Mutating a nanobody against a KTSC domain-containing protein

The target was a KTSC domain-containing protein: MERYRNLSGDSGVEAYEIGDDFVAVRFRHGVVYWYTEASVGARHVAALKRLAQRGQGLSTYISRHADVSGGYARKDPDD

The starting nanobody, numbered sequentially along its chain, was: QVQLQESGGGLVQAGGSLRLSCAASERISSFNAFGWYRQAPGKEREFVATILDRYFPGYADSVKGRFTISRDNAKNTVYLQMNSLKPEDTAVYYCAAYSKRGGVVTTYWGQGTQVTVSS

Structure prediction before any mutation:
């Protein structure tokens, strides 16, 4: 995974991984959320890729889009 | 059918606090995320807060620093702690739960609870 730059200094996002059709996002507590084009659509995955690479706004985007917040493909570890 | 029920609304003076609760008819661990929304008369429903897990809350700018969303799996309840309330916070507050079933995100809504903040 790539280190998230956390330019705001207040994000809980630690790292990310970008693939052809997905973004995986790791938080400081060790949980990884997977966002795929199948689960949230290509438009959201493209936005998540851009924000991850920018190092700012990623968690805010996820929180404010219900179809992203509710639409992750999986969570590791699962509850 | 999934049912959500809000409670804890009421009348409070500006600067005061309220805690909203949202009880679910299913285990809250079976949902991907929860949110709080609000709607004032004559306005569109607006985002207030979202929580995916206890370490991943998110807030609208207008409530950041004053409101705290939380969840308690043992009590099967999602909360919204509202501090430093302003008259502008007056609205009906709705709990939302998000589930992904059959590849589709479904949003379940509560009935709403009235919050009135007097100056």
């Amino acid at each position: 995974m790539e280190r998230y730059r956390n330019l705001s200094g207040d994000s809980g996002v630690e790292a990310y991984e970008i693939g052809d059709d997905f973004v995986a996002v790791r938080f400081r507590h060790g949980v990884v959320y997977w966002y795929t084009e199948a689960s949230v659509g290509a438009r959201h995955v493209a936005a998540l890729k851009r924000l991850a690479q920018r190092g700012q706004g990623l968690s805010t985007y996820i929180s404010r889009h219900a179809d992203v917040s509710g639409g992750y493909a999986r969570k590791d570890p699962d509850d | 059918q999934v049912q959500l029920q809000e409670s804890g609304g009421g009348l409070v003076q500006a600067g005061g606090s309220l805690r909203l609760s949202c009880a679910a008819s299913e285990r809250i661990s079976s949902f991907n995320a929860f949110g709080w929304y609000r709607q004032a008369p004559g306005k569109e429903r607006e985002f207030v807060a979202t929580i995916l897990d206890r370490y991943f809350p998110g807030y609208a700018d207008s409530v950041k620093g004053r409101f705290t969303i939380s969840r308690d799996n043992a009590k099967n309840t999602v909360y919204l702690q509202m501090n430093s309330l302003k008259p502008e916070d007056t609205a009906v507050y709705y709990c939302a739960a998000y589930s992904k079933r059959g590849g589709v995100v479904t949003t379940y809504w509560g009935q709403g609870t009235q919050v009135t903040v007097s100056s």

Every gain, loss or tie described here, like every structure, was computed rather than measured.

The first candidate carried K100L in CDR3, where the lysine rested against target G71. Its predicted binding surpassed that of the starting design, and it became the incumbent. Leucine kept the contact, and binder N32 gained a hydrogen bond to the backbone of target Y72. An uncharged side chain may have suited the surface at this glycine better.

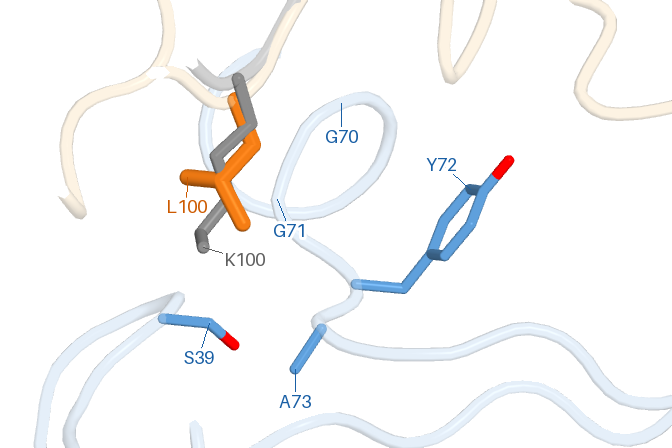
K100L near target G70, G71 and Y72, with the old side chain gray, the new one orange and target residues blue. Only one of the repeated predictions is pictured each time, with dashes for its possible hydrogen bonds; the discussion ignores those that don't recur across predictions.

The binder was next altered by P57T+Y98M. P57 in CDR2 had grazed target S63, while Y98 in CDR3 lay against target A66 and G70. The modelled grip tightened, making this the incumbent. T57 remained peripheral and M98 kept only A66. Binder L100 shifted from target G71 to S39, and binder Y59 lost a backbone hydrogen bond to target R64. These contacts did not explain the gain.

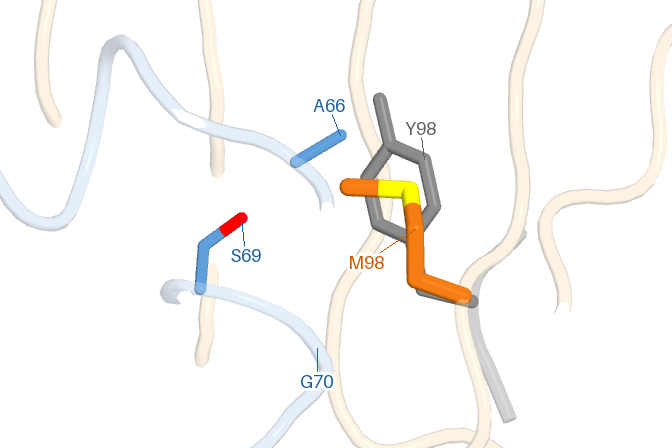
Y98M beside target A66, S69 and G70.

Y55W+S99L changed a CDR2 tyrosine lying against target H29 and a CDR3 serine just reaching target G70. The model said the interface stayed about as strong, and the incumbent was retained. Both new residues made the old contacts, suggesting room for extra bulk but little use for it.

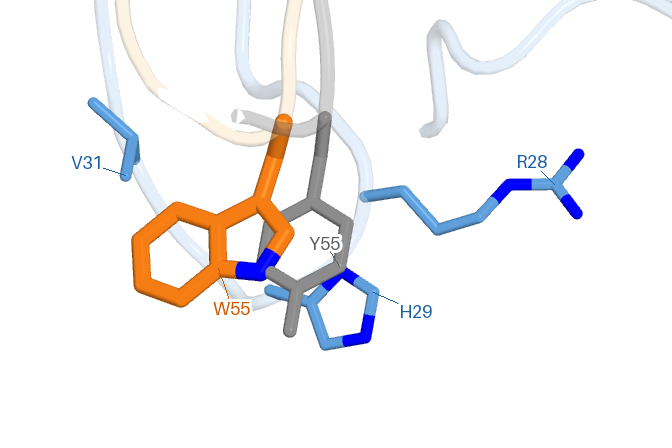
Y55W beside target R28, H29 and V31.

N32Y replaced a CDR1 asparagine that nestled against target G70 and Y72 and hydrogen-bonded to the backbone of both. Afterward, the binder showed a large loss in predicted affinity relative to the incumbent. It could not be placed reliably on the target. An aromatic ring probably could neither fit the space nor reproduce the small amide's bonds.

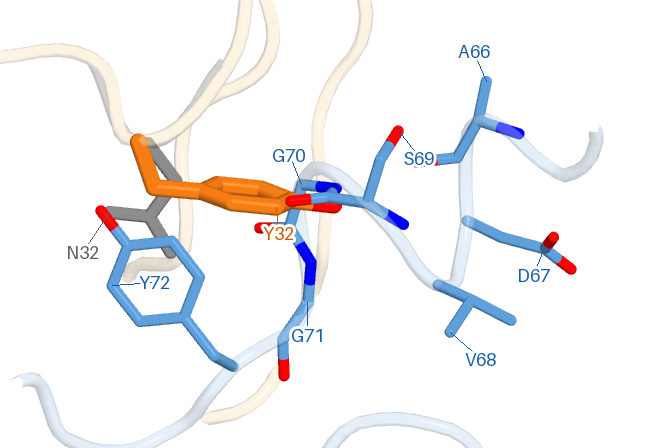
N32Y laid onto the earlier design's pose, near target S69, G70 and Y72.

N32R+T107G changed the same asparagine along with a CDR3 threonine that brushed target A66. What the pair did to computed binding was weaken it greatly. Arginine still bonded to the backbone of target G70 and Y72, but its own backbone bond to Y72 disappeared, and G107 made no lasting contact. Binder A33 and L100 also left target S69 and S39, respectively. The long arginine may have pushed its neighbors away, though glycine could also have loosened CDR3.

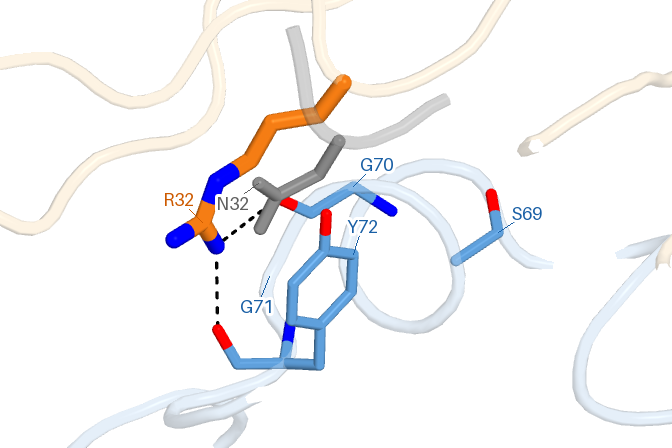
N32R beside target S69, G70, G71 and Y72.

A33K+V105S replaced a CDR1 alanine touching target S69 and a CDR3 valine touching target D67 and G70. Predicted binding by this variant trailed far behind the incumbent's. No dependable bound arrangement emerged. Crowding by lysine in an alanine-sized space was a plausible cause, but the two mutations were not separated.

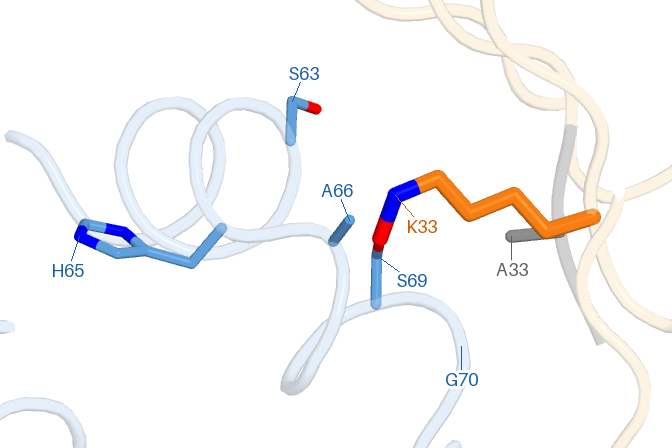
A33K near target S63, A66 and S69.

S99H+T107Y altered two CDR3 residues that only skimmed target G70 and A66, respectively. The binder's expected grip loosened sharply. Yet Y107 settled against target A66 and hydrogen-bonded to the backbone of D67, binder L100 regained target G71, and H99 stayed marginal. The added contacts left the loss unexplained.

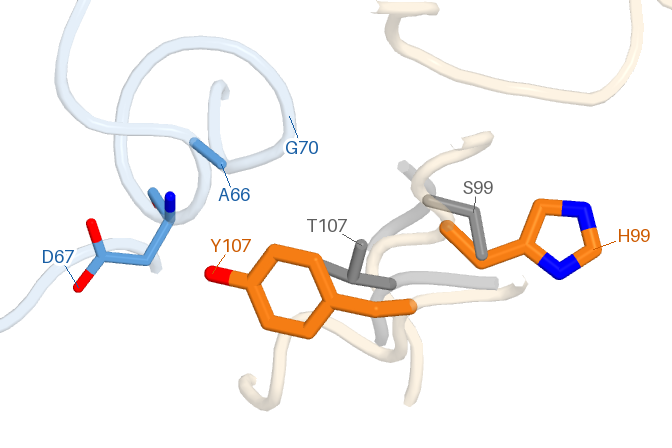
S99H+T107Y near target A66, D67 and G70.

M98N exchanged the CDR3 methionine resting on target A66. According to the model, this weakened the interface. Asparagine made only glancing contact with target A66, S69 and G70, so the position probably needed a larger, less polar side chain to cover that patch.

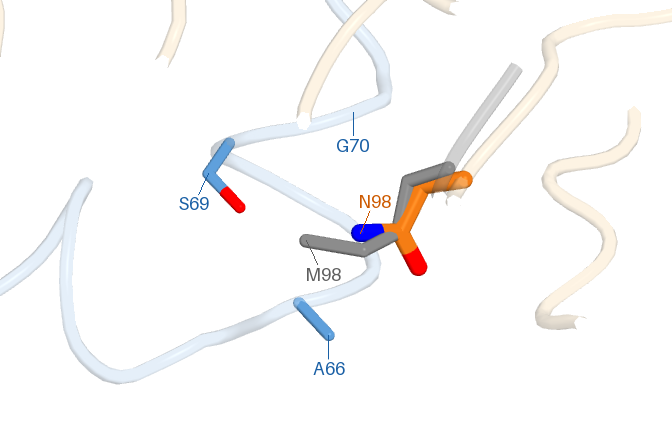
M98N beside target A66, S69 and G70.

A33E returned to the CDR1 alanine against target S69, this time alone. After the mutation, computed affinity fell far below the incumbent's, and the binder had no convincing placement. Since lysine had accompanied a similar result, limited room seemed a likelier explanation than the sign of the charge, although burying either charge could be costly.

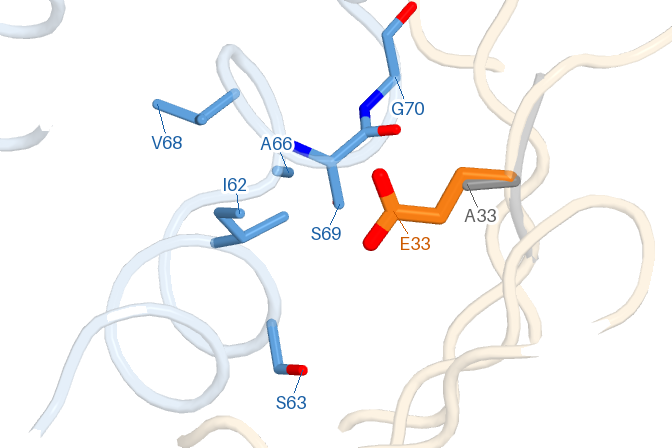
A33E laid onto the earlier design's pose, near target I62, S63, A66 and S69.

L52I+G58S changed two CDR2 residues, a leucine contacting target Y33, S69 and Y72 and a glycine scarcely reaching target S63. Their effect was to leave predicted binding about as it was, and neither was kept. S58 hydrogen-bonded to target S63, and binder D53 gained packing with target Y33 and K75 and a salt bridge to the latter. However, I52 lost target Y33, binder F56 lost target Y33 and I62, and the backbone of binder N32 lost its bond to target Y72. Gains and losses may have cancelled.

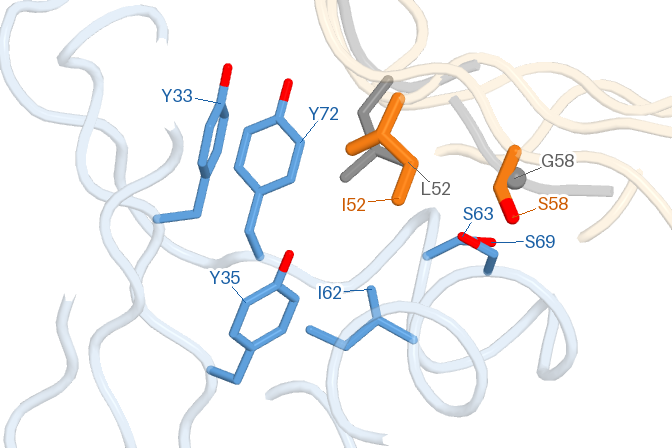
L52I+G58S near target Y33, S63, S69 and Y72.

D53I removed the CDR2 aspartate that hydrogen-bonded to target Y33. The variant's modelled binding fell well short of the incumbent's. Isoleucine leaned on target K75 instead, and binder F56 lost target Y33. A new salt bridge from binder R54 to target D79 did not compensate. A site bordered by a hydroxyl and a lysine probably suited a carboxylate better than a hydrocarbon.

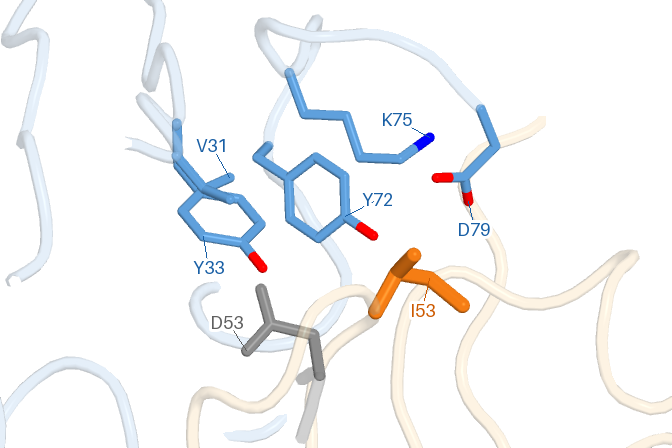
D53I near target Y33, K75 and D79.

The binder was then altered by Y55S+T107F, at the tyrosine against target H29 and the threonine grazing target A66. Its predicted hold became much looser. S55 still touched H29 and F107 now pressed on A66, so the contacts offered no clear cause. Either losing the ring at 55 or adding one at 107 could have mattered.

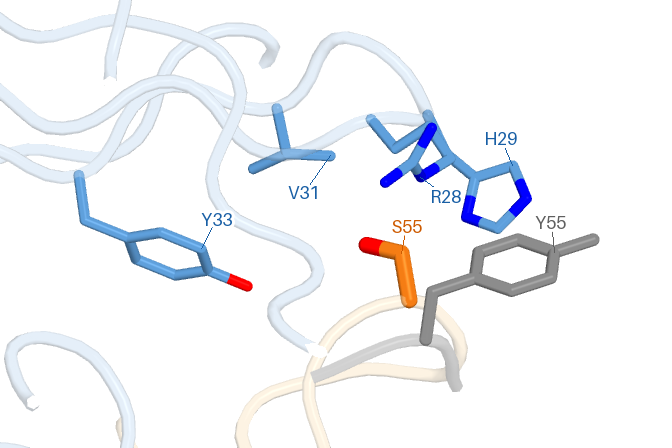
Y55S near target R28, H29, V31 and Y33.

G58L+L100K replaced the CDR2 glycine bordering target S63 and the CDR3 leucine touching target S39. The model said the interface was greatly weakened, and it found no trustworthy pose. Restoring lysine undid an earlier favorable mutation, and leucine may have been too bulky at 58, where the smaller serine had seemed acceptable.

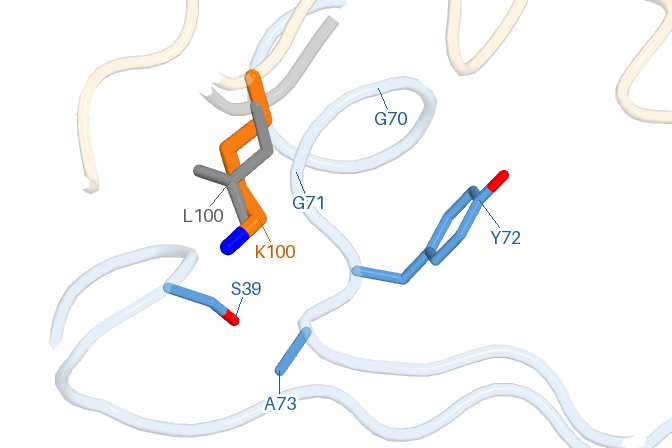
L100K near target S39, G71 and Y72.

L52F put a ring in place of the CDR2 leucine against target Y33, S69 and Y72. The binder then showed a loss in expected affinity relative to the incumbent. Phenylalanine gave up Y72 and reached target F27 and I62, while binder F56 lost target S59 and I62 and binder Y55 lost target H29. The ring apparently displaced its neighbors, outweighing a new salt bridge from binder D53 to target K75.

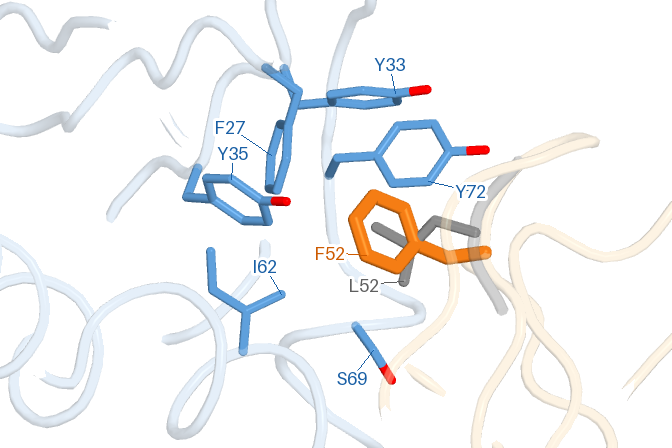
L52F among target F27, Y33, I62, S69 and Y72.

F31I changed a CDR1 phenylalanine in faint contact with target Y72. What it did to computed binding was leave it roughly unchanged, so the incumbent stood. Isoleucine had no consistent partner, suggesting that this position contributed little directly. Binder D53 traded its hydrogen bond to target Y33 for packing there and a salt bridge to target K75, while approaching the like-charged target D79.

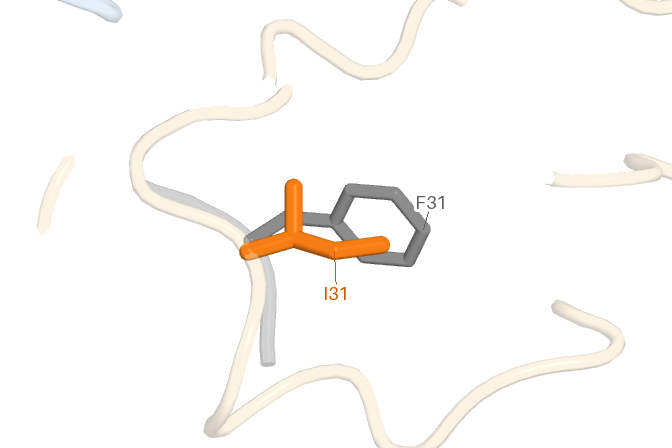
F31I, with no target residue close enough to be drawn.

G103A+V105S changed a CDR3 glycine brushing target A38 and the valine against target D67 and G70. Predicted binding resembled that of the incumbent, which stayed. A103 remained at the fringe, and binder L100 picked up target G71. S105 lost G70 but still touched D67 and hydrogen-bonded to its backbone, perhaps an even exchange. This tolerance pointed toward A33K as the trouble in A33K+V105S.

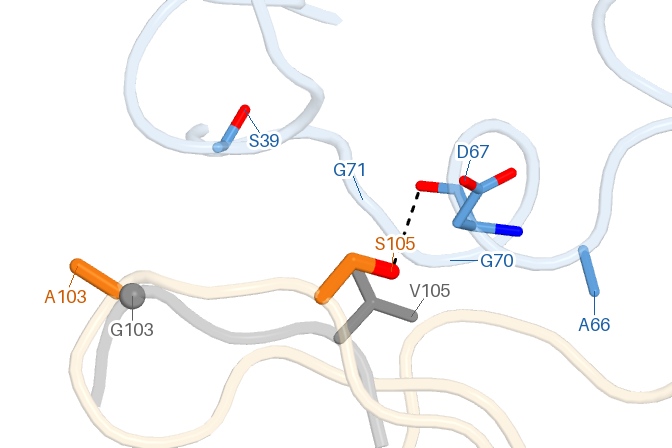
G103A+V105S near target S39, D67 and G70.

R54E+M98Y altered a CDR2 arginine with no stable target contact and the CDR3 methionine on target A66. The modelled grip tightened, and this candidate became the incumbent. The restored tyrosine covered target A66 and G70, binder Y59 recovered its backbone bond to target R64, binder L100 moved from target S39 back to G71, and binder D53 met target H29. E54 had no steady partner. Broader packing by the ring or a longer-range effect of the charge reversal could have helped, but neither was isolated.

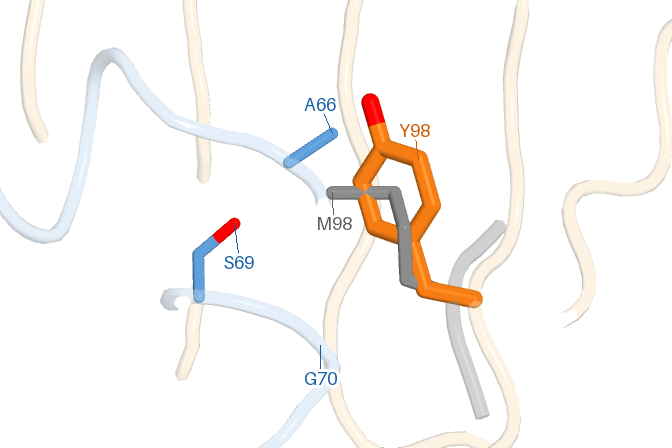
M98Y beside target A66, S69 and G70.

That candidate was the best overall, with predicted binding far better than at the start. Since position 98 had returned to tyrosine, its net mutations were R54E+P57T+K100L, and its sequence was: QVQLQESGGGLVQAGGSLRLSCAASERISSFNAFGWYRQAPGKEREFVATILDEYFTGYADSVKGRFTISRDNAKNTVYLQMNSLKPEDTAVYYCAAYSLRGGVVTTYWGQGTQVTVSS

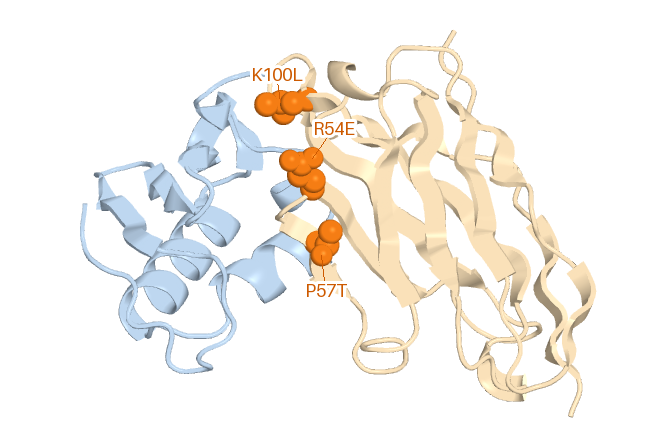
The final complex, with the target pale blue, the binder pale orange and side chains that differ from the start as orange spheres.

The predictions favored a binder that fitted closely along target A66 to Y72. On the binder, this meant asparagine at 32 to bond with the target backbone, a small alanine at 33, tyrosine or methionine at 98, and leucine over lysine at 100. In CDR2, they favored an aliphatic residue at 52 and aspartate at 53 beside target Y33, leaving the ring of binder F56 room to lie against target F27, Y33, S59 and I62. The confidently modelled final interface also retained a hydrogen bond from binder T50 to target S63, and binder F47 and D61 engaged target R64, though these positions, like 56, were never mutated.

Binder positions 31, 103 and 105 appeared tolerant of the changes tried. The predictions disfavored bulk at 32, long charged side chains at 33, phenylalanine at 52, a hydrophobic replacement at 53 and a short polar residue at 98. They also suggested keeping threonine at 107, with less certainty, since every change there came with a second mutation.